Interviewer: The target is a DUF1540 domain-containing protein from Clostridium, possibly just one domain of it. Its site sets greasy helical side chains among charged ones, so a binder has to cover the former without stranding the latter.

The target sequence is: MDFYKRVEENLKKICEECKFNGTSQCIPSRCIIGFASNAIRTAKIKGQQTIEDGTKLIPQDDMKVYDENLIAKSIASVCALCKECKENHDENCIVSLVRRSLENTHLKEDIIYPGNILMYLVNVAEQDRAFSEKIRNEYIQIMEEYKKQLHIDKSVIF

The starting design, a 63-residue minibinder, is: NNFSKEDLKLIKMQLEFLVEQLIEAKENGDDEERIKYIESQMEELKSFVGEEEYENILKEVLQ

A model of the two together, with the target as the first chain:
């Protein structure tokens, strides 16, 4: 499974639902989703892992209201991408920056991502239990799909 | 202690992942730092779920 592609597809769905899509009011450099999409593309194409001072680049004046179900789905796909990371989750890590930018659309306080999904969801639930449950359910769905693909591949080899 | 059905499913998926990573690292003869990291993550999971539940899930994963 290509987790970068899944993140890109989920972000695209948010743009497809946006009332500013295709208008002069769509300014990607001032949009949280525009930031996230560009960051994921940079990581995918250039193999770049970090952006220096990246938290300062997250748009602070994006006042749009986003569909929380699509945001939760996008966060879950970012968490699935991040599970393959074997390093510390530096706040300049592109994947962490994308997750944090999406959190800012719905959550008021910063969330600590401690390198595993279970503790992350506990931290999200302290602010919004229903939102945490949406992320959990989407993450489980992604990972179930991933496991099915792995079993097929292992069966072919053996 | 009061894990939902969905939480238990996620816990099992996390343990399956860690076990697969540990087996791969040991088979490849990878660095001790990676093996120690994986083992520390399994210990954190054990602390999170409790020893009895952890051993039950681990038994299922190893089947």
């Amino acid at each position: 499974m290509d987790f970068y592609k899944r993140v890109e597809e989920n972000l695209k769905k948010i743009c497809e639902e946006c009332k500013f899509n295709g208008t002069s009011q769509c300014i990607p450099s001032r949009c949280i989703i525009g930031f996230a999409s560009n960051a994921i593309r940079t990581a995918k194409i250039k193999g770049q892992q970090t952006i220096e001072d990246g938290t300062k680049l997250i748009p602070q004046d994006d006042m749009k209201v986003y569909d929380e179900n699509l945001i939760a789905k996008s966060i879950a796909s970012v968490c699935a991408l991040c599970k393959e990371c074997k390093e510390n989750h530096d706040e300049n890590c592109i994947v962490s920056l994308v997750r944090r930018s999406l959190e800012n659309t719905h959550l008021k306080e910063d969330i600590i991502y401690p390198g595993n999904i279970l503790m992350y969801l506990v931290n999200v639930a302290e602010q919004d239990r229903a939102f945490s449950e949406k992320i959990r359910n989407e993450y489980i769905q992604i990972m179930e799909e991933y496991k099915k693909q792995l079993h097929i591949d292992k069966s072919v080899i053996f | 202690n009061n894990f939902s059905k969905e939480d238990l499913k996620l816990i099992k998926m996390q343990l399956e992942f860690l076990v697969e990573q540990l087996i791969e690292a040991k088979e490849n003869g990878d660095d001790e730092e990676r093996i120690k990291y994986i083992e520390s993550q399994m210990e954190e999971l054990k602390s999170f779920v409790g020893e009895e539940e952890y051993e039950n899930i681990l038994k299922e994963v190893l089947q």

How do the two meet?

Designer: All the structures and binding outcomes here are computed, not measured. The binder's first helix supplies most of the interface, laying L10, I11, M13 and Q14 across the target's I117, L118, Y139, I140 and M143. Binder residues D7, K9 and E16 form salt bridges with target residues R136, E144 and K147, respectively, and F48 reaches in from the second helix.

Interviewer: The starting design is the current lead. Would you expect S4→E with L10→I to help it engage the target?

Designer: No, the pair is predicted to hinder engagement. In the lead, S4 hydrogen-bonds to the target's R136, and L10 nestles among I117, L118, Y139 and I140. The variant has no reliable pose, so its contacts are unknown. Isoleucine branches closer to the backbone and may fit less well, but either mutation could be responsible.

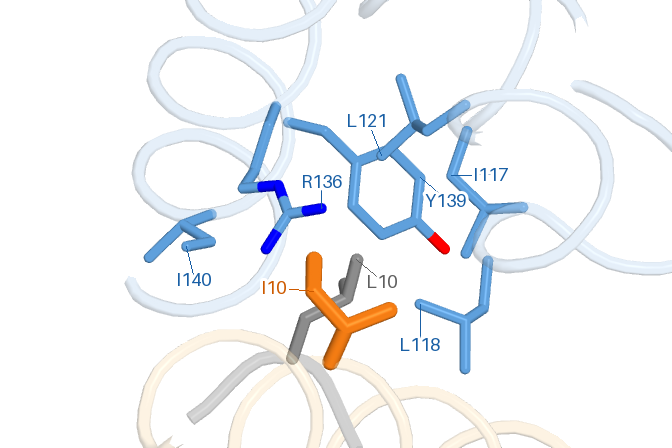
L10→I beside target residues I117, L118, Y139 and I140, with the old side chain gray, the new one orange and the target's residues blue. Only one of the repeated predictions is pictured each time, with dashes for its possible hydrogen bonds; only those that persist from model to model count as bonds in the text.

Interviewer: Imagine a version that differs from the current lead only by L10→Q. How would its affinity compare?

Designer: Its predicted affinity is far lower. The model cannot place this variant with confidence, but glutamine brings a polar amide to a largely hydrophobic patch. I infer that it would give up hydrogen bonds to water and get little in return.

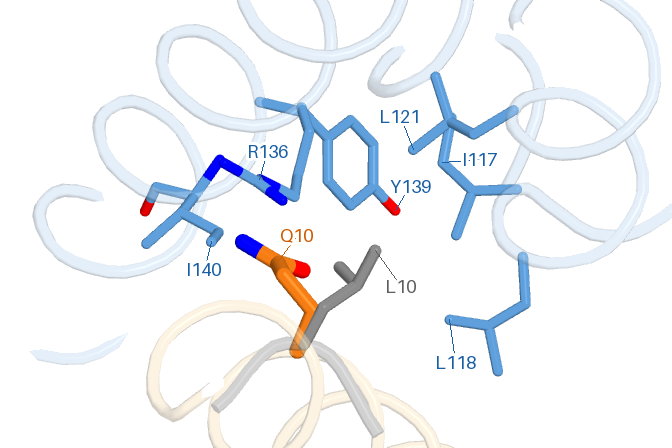
L10→Q laid onto the earlier design's pose, near target residues I117, L118, Y139 and I140.

Interviewer: Is binding impaired by L10→I together with E16→T?

Designer: Yes, it is predicted to be impaired, again with an uncertain pose. Threonine has no charge to sustain E16's salt bridge with the target's K147. Isoleucine has now appeared at position 10 in two weaker variants, which is suggestive, although each carries a second mutation.

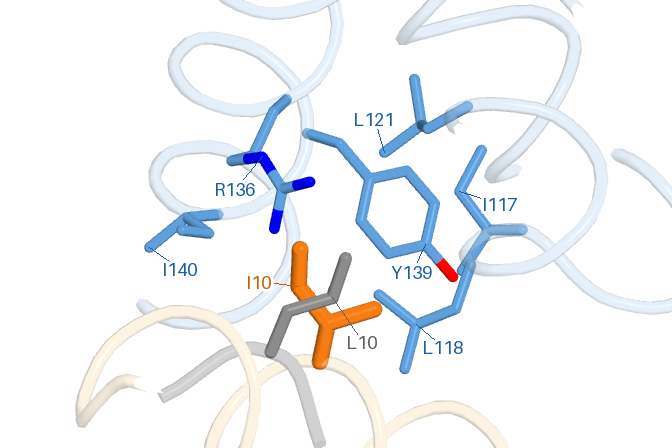
L10→I among target residues I117, L118, L121, Y139 and I140.

Interviewer: Is this a worse binder after E16→D and F48→L?

Designer: Yes, it should bind worse. The lead's F48 rests against the target's L118, M119 and V122, and a smaller leucine might cover less of them. Aspartate keeps the charge at 16 but shortens its reach. With no dependable pose, this step cannot separate the two effects.

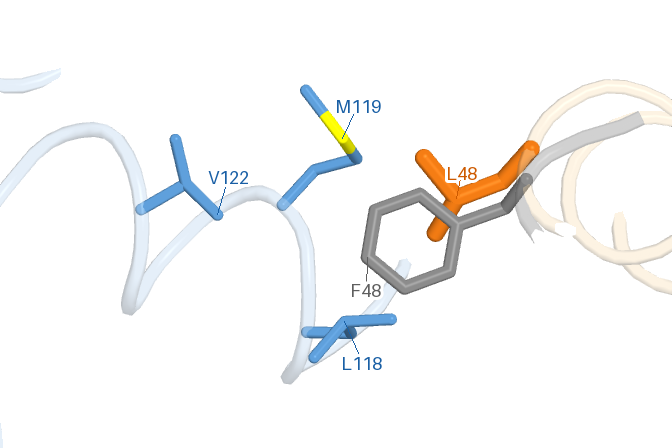
F48→L next to target residues L118, M119 and V122.

Interviewer: Would you expect L10→F to help?

Designer: No, it should hinder engagement. Phenylalanine is hydrophobic too, so that property alone seems insufficient here. The pose is unresolved, but a rigid ring may not fit the space that leucine occupies. The starting design remains the lead.

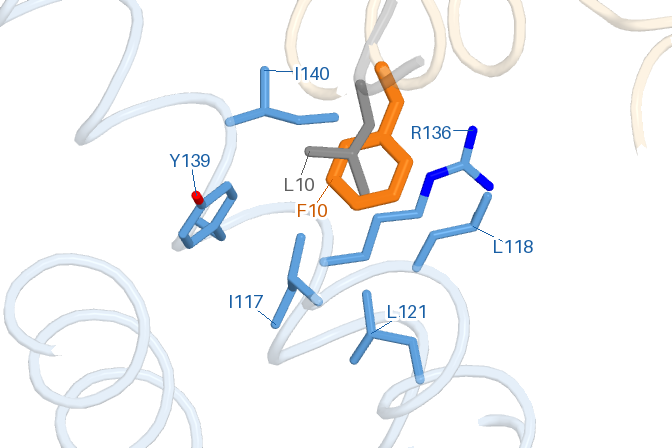
L10→F beside target residues I117, L118, Y139 and I140.

Interviewer: Imagine E16→D by itself. How would the affinity compare?

Designer: It is predicted to be higher, and this becomes the current lead. Where glutamate pairs only with the target's K147, aspartate pairs with both K147 and K154. The binder's E20 also gains a salt bridge to K147. The shorter side chain seems to let both acids engage these lysines. It also makes F48→L the likelier culprit in the earlier pair.

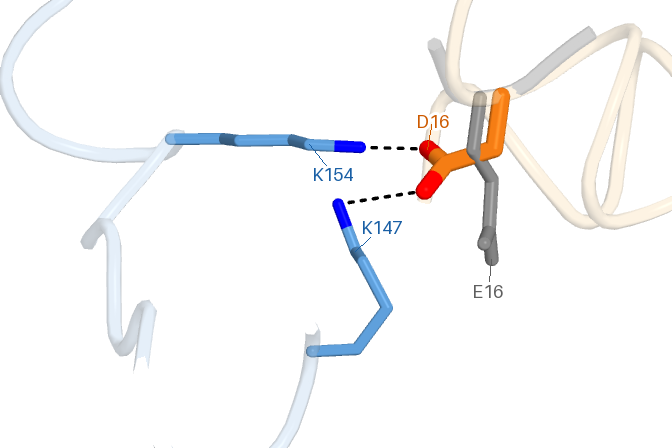
E16→D with the target's K147 and K154.

Interviewer: Is binding impaired by I23→V?

Designer: No, it is predicted to be preserved. I23, further along the first helix, only grazes the target's I157, and valine makes no lasting contact. There is apparently little to lose by trimming it in this design. The lead keeps isoleucine.

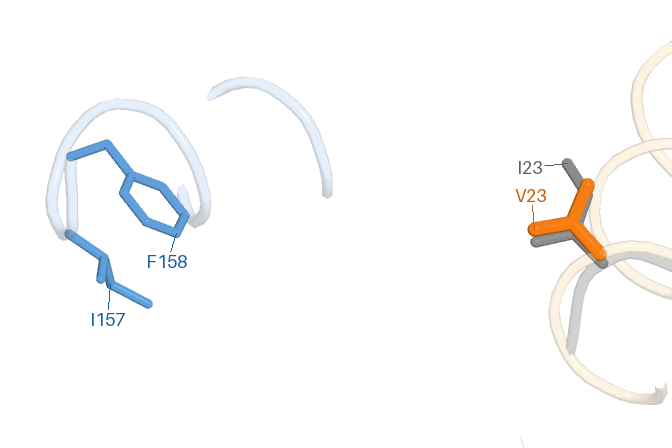
I23→V near target residues I157 and F158.

Interviewer: Is it a worse binder after R34→K?

Designer: No, it should bind about the same. R34, on the second helix, lies against the target's K86, putting two positive charges close together. Lysine just brushes K86 but is still positive, so it offers no attraction either. The mutation is not carried forward.

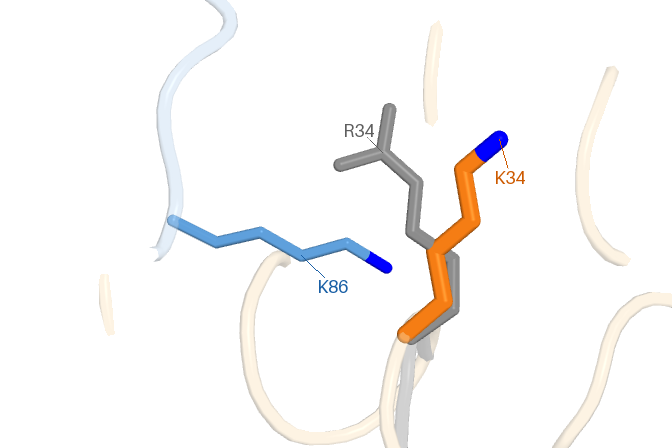
R34→K near the target's K86, with the old binder laid onto the new pose.

Interviewer: Would you expect Q21→D with R34→E to help?

Designer: Yes, they should help, and both join the lead. Q21, on the first helix, has no stable contact with the target, whereas D21 forms a salt bridge with K86. E34 bridges to the same lysine, replacing a repulsion with an attraction. The binder's F17 also gains contact with the target's M143 and Y146. Charge complementarity is a plausible explanation, though neither mutation can take the credit alone.

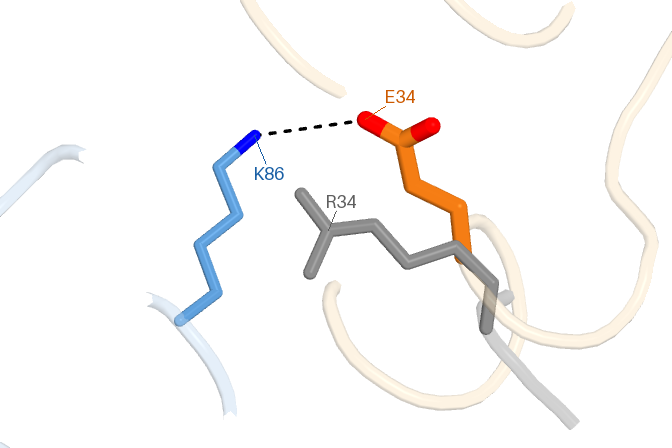
R34→E beside the target's K86.

Interviewer: Imagine Q14→E and E20→D added to the current lead. How would the affinity compare?

Designer: The modelled affinity is higher, so both are kept. E14 retains glutamine's contacts with the target's I117 and L118 and hydrogen-bonds to Y139. Q14 makes that bond in the starting design but lacks it in the lead entering this step, and a carboxylate may accept it more firmly. At position 20, the shorter acid switches its salt bridge from K147 to K154. Either change, or both, could account for the gain.

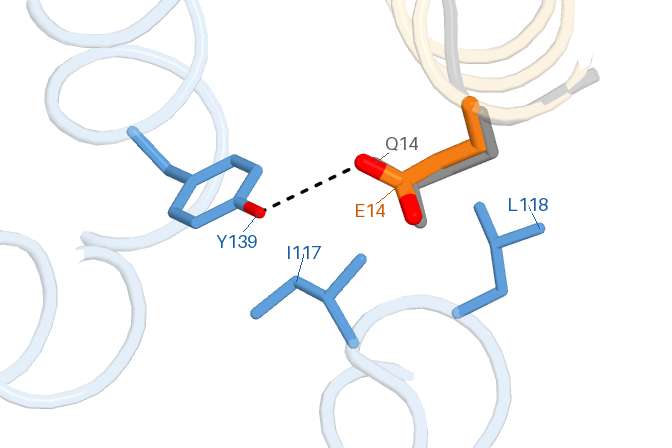
Q14→E with target residues I117, L118 and Y139.

Interviewer: Is binding impaired by going back, with D16→E?

Designer: No, the prediction is that it is preserved. In this background, either acid forms a salt bridge with the target's K147. Aspartate's earlier advantage thus seems to depend on its surroundings, perhaps because D20 now engages K154. D16 stays.

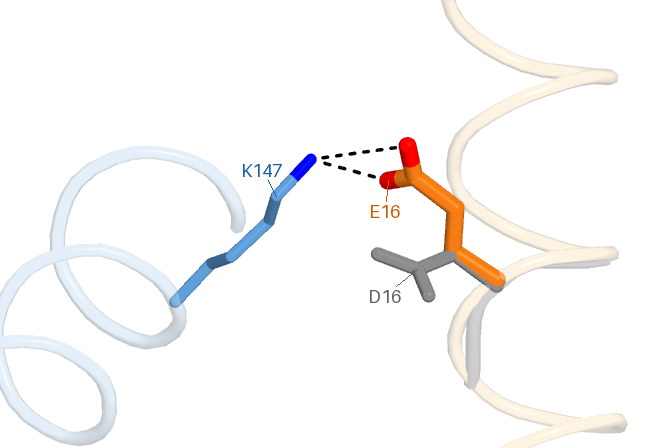
D16→E beside the target's K147.

Interviewer: Is it a worse binder after L10→R and F17→Y?

Designer: Yes, it is predicted to bind far worse, and no trustworthy pose emerges. Arginine would put a long, charged side chain into leucine's hydrophobic patch, near the target's positive R136. Tyrosine adds a hydroxyl to a ring that, in the lead, lies against the target's K83, M143, Y146 and K147. Given the other results at position 10, I suspect arginine, but tyrosine's share is unknown.

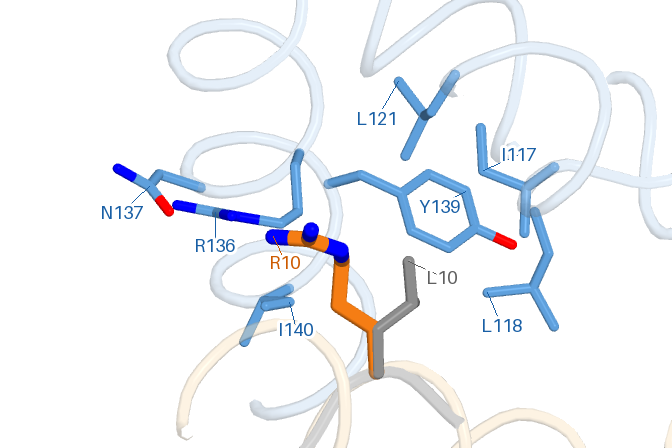
L10→R laid onto the earlier design's pose, near target residues I117, L118, R136, Y139 and I140.

Interviewer: Would you expect M13→L to help?

Designer: Yes, it should help, and it enters the lead. Methionine touches the target's I140 and M143, while leucine keeps only M143. The binder's K9 also loses some close contact with the target's E144, so the contacts do not explain the gain. Leucine favors helices and has less flexibility to lose on binding, which may contribute.

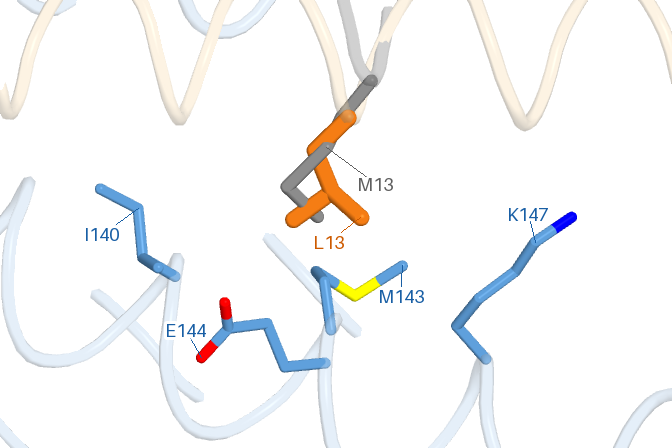
M13→L among target residues I140, M143, E144 and K147.

Interviewer: Imagine a version with K9→H and Y37→S. How would its affinity compare?

Designer: The predicted affinity is roughly unchanged. K9 leans on the target's I140 and forms a salt bridge with E144. Histidine touches both and hydrogen-bonds to E144, apparently a fair exchange. Position 37, on the second helix, makes no persistent target contact with either side chain. Neither mutation is kept.

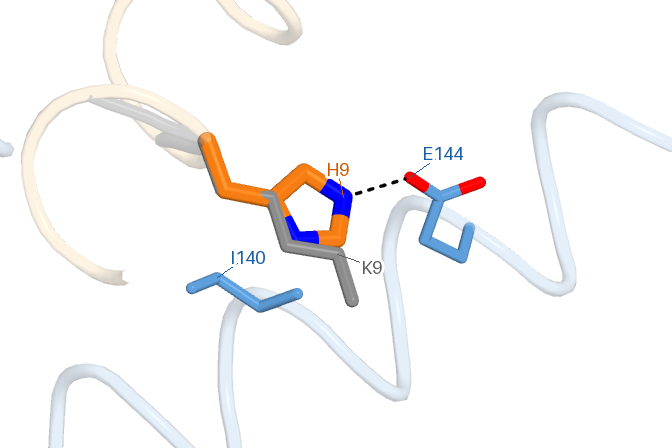
K9→H beside target residues I140 and E144.

Interviewer: Is binding impaired by D20→W with F48→L?

Designer: Yes, the modelled binding is impaired. In the lead, D20 bridges to the target's K147 and K154 and touches I152; tryptophan merely lies against K154. Nearby on the binder, D16 loses its bridge to K154 and some contact with K147, and V19 loses touch with K154. Leucine at 48 keeps L118 but gives up M119 and V122. L13 gains contact with I140, which seems too little to compensate. Both charge pairing and hydrophobic coverage shrink, so I cannot assign the loss to one mutation.

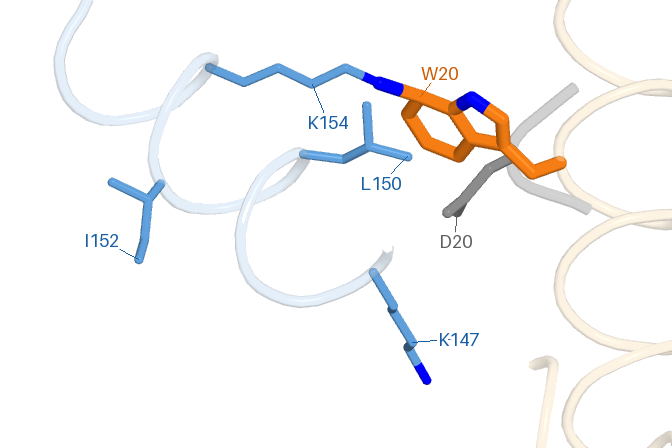
D20→W near target residues K147, L150, I152 and K154.

Interviewer: Is it a worse binder after V61→I?

Designer: No, it is expected to bind about the same. On the third helix, either side chain rests against the target's K154, and the extra carbon finds no new partner. The lead keeps valine.

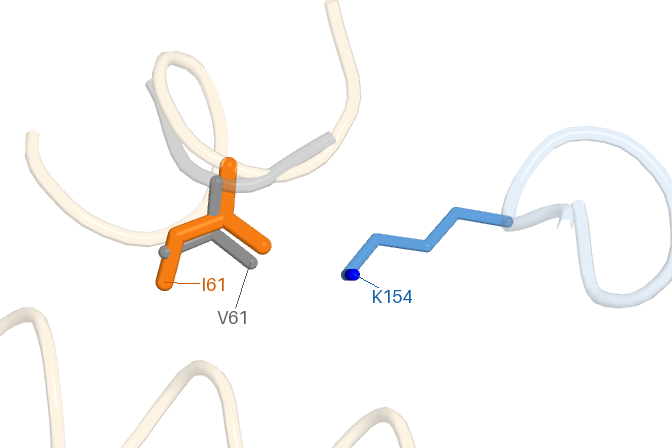
V61→I next to the target's K154.

Interviewer: Which design comes out best overall?

Designer: The one carrying M13→L, Q14→E, E16→D, E20→D, Q21→D and R34→E. It is predicted to bind far better than the starting design, with a confidently modelled interface.

Its sequence is: NNFSKEDLKLIKLELDFLVDDLIEAKENGDDEEEIKYIESQMEELKSFVGEEEYENILKEVLQ

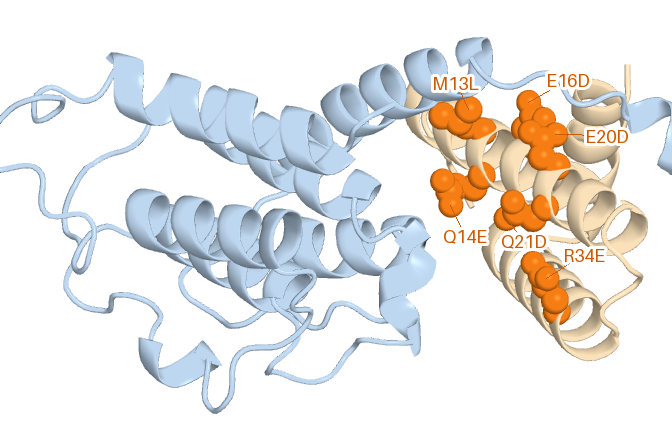
The whole final complex, with the target pale blue, the binder pale orange and the side chains that differ from the start as orange spheres.

Interviewer: What does this target want from a binder?

Designer: The predictions favor a well-fitted hydrophobic center with acids around it. Leucine at binder position 10 covers the target's I117, L118, Y139 and I140, and every variant replacing it fares worse. Leucine beats methionine at 13, against M143. Phenylalanine at 17 lies over M143 and Y146, and at 48 it spans L118, M119 and V122, although the mutations at these two positions never appear alone.

Around that center, the predictions favor acids at 16 and 20 for the target's K147 and K154, and glutamate at 14 accepts a hydrogen bond from Y139. Acids at 21 and 34 help as a pair, but their bridges to K86 are absent from the final model, so that explanation is less secure. Positions 9, 23, 37 and 61 tolerate the changes tried. The things to avoid are polar, charged or aromatic side chains at 10 and, more tentatively, isoleucine there, a smaller residue at 48, or losing either acid that faces K147 and K154.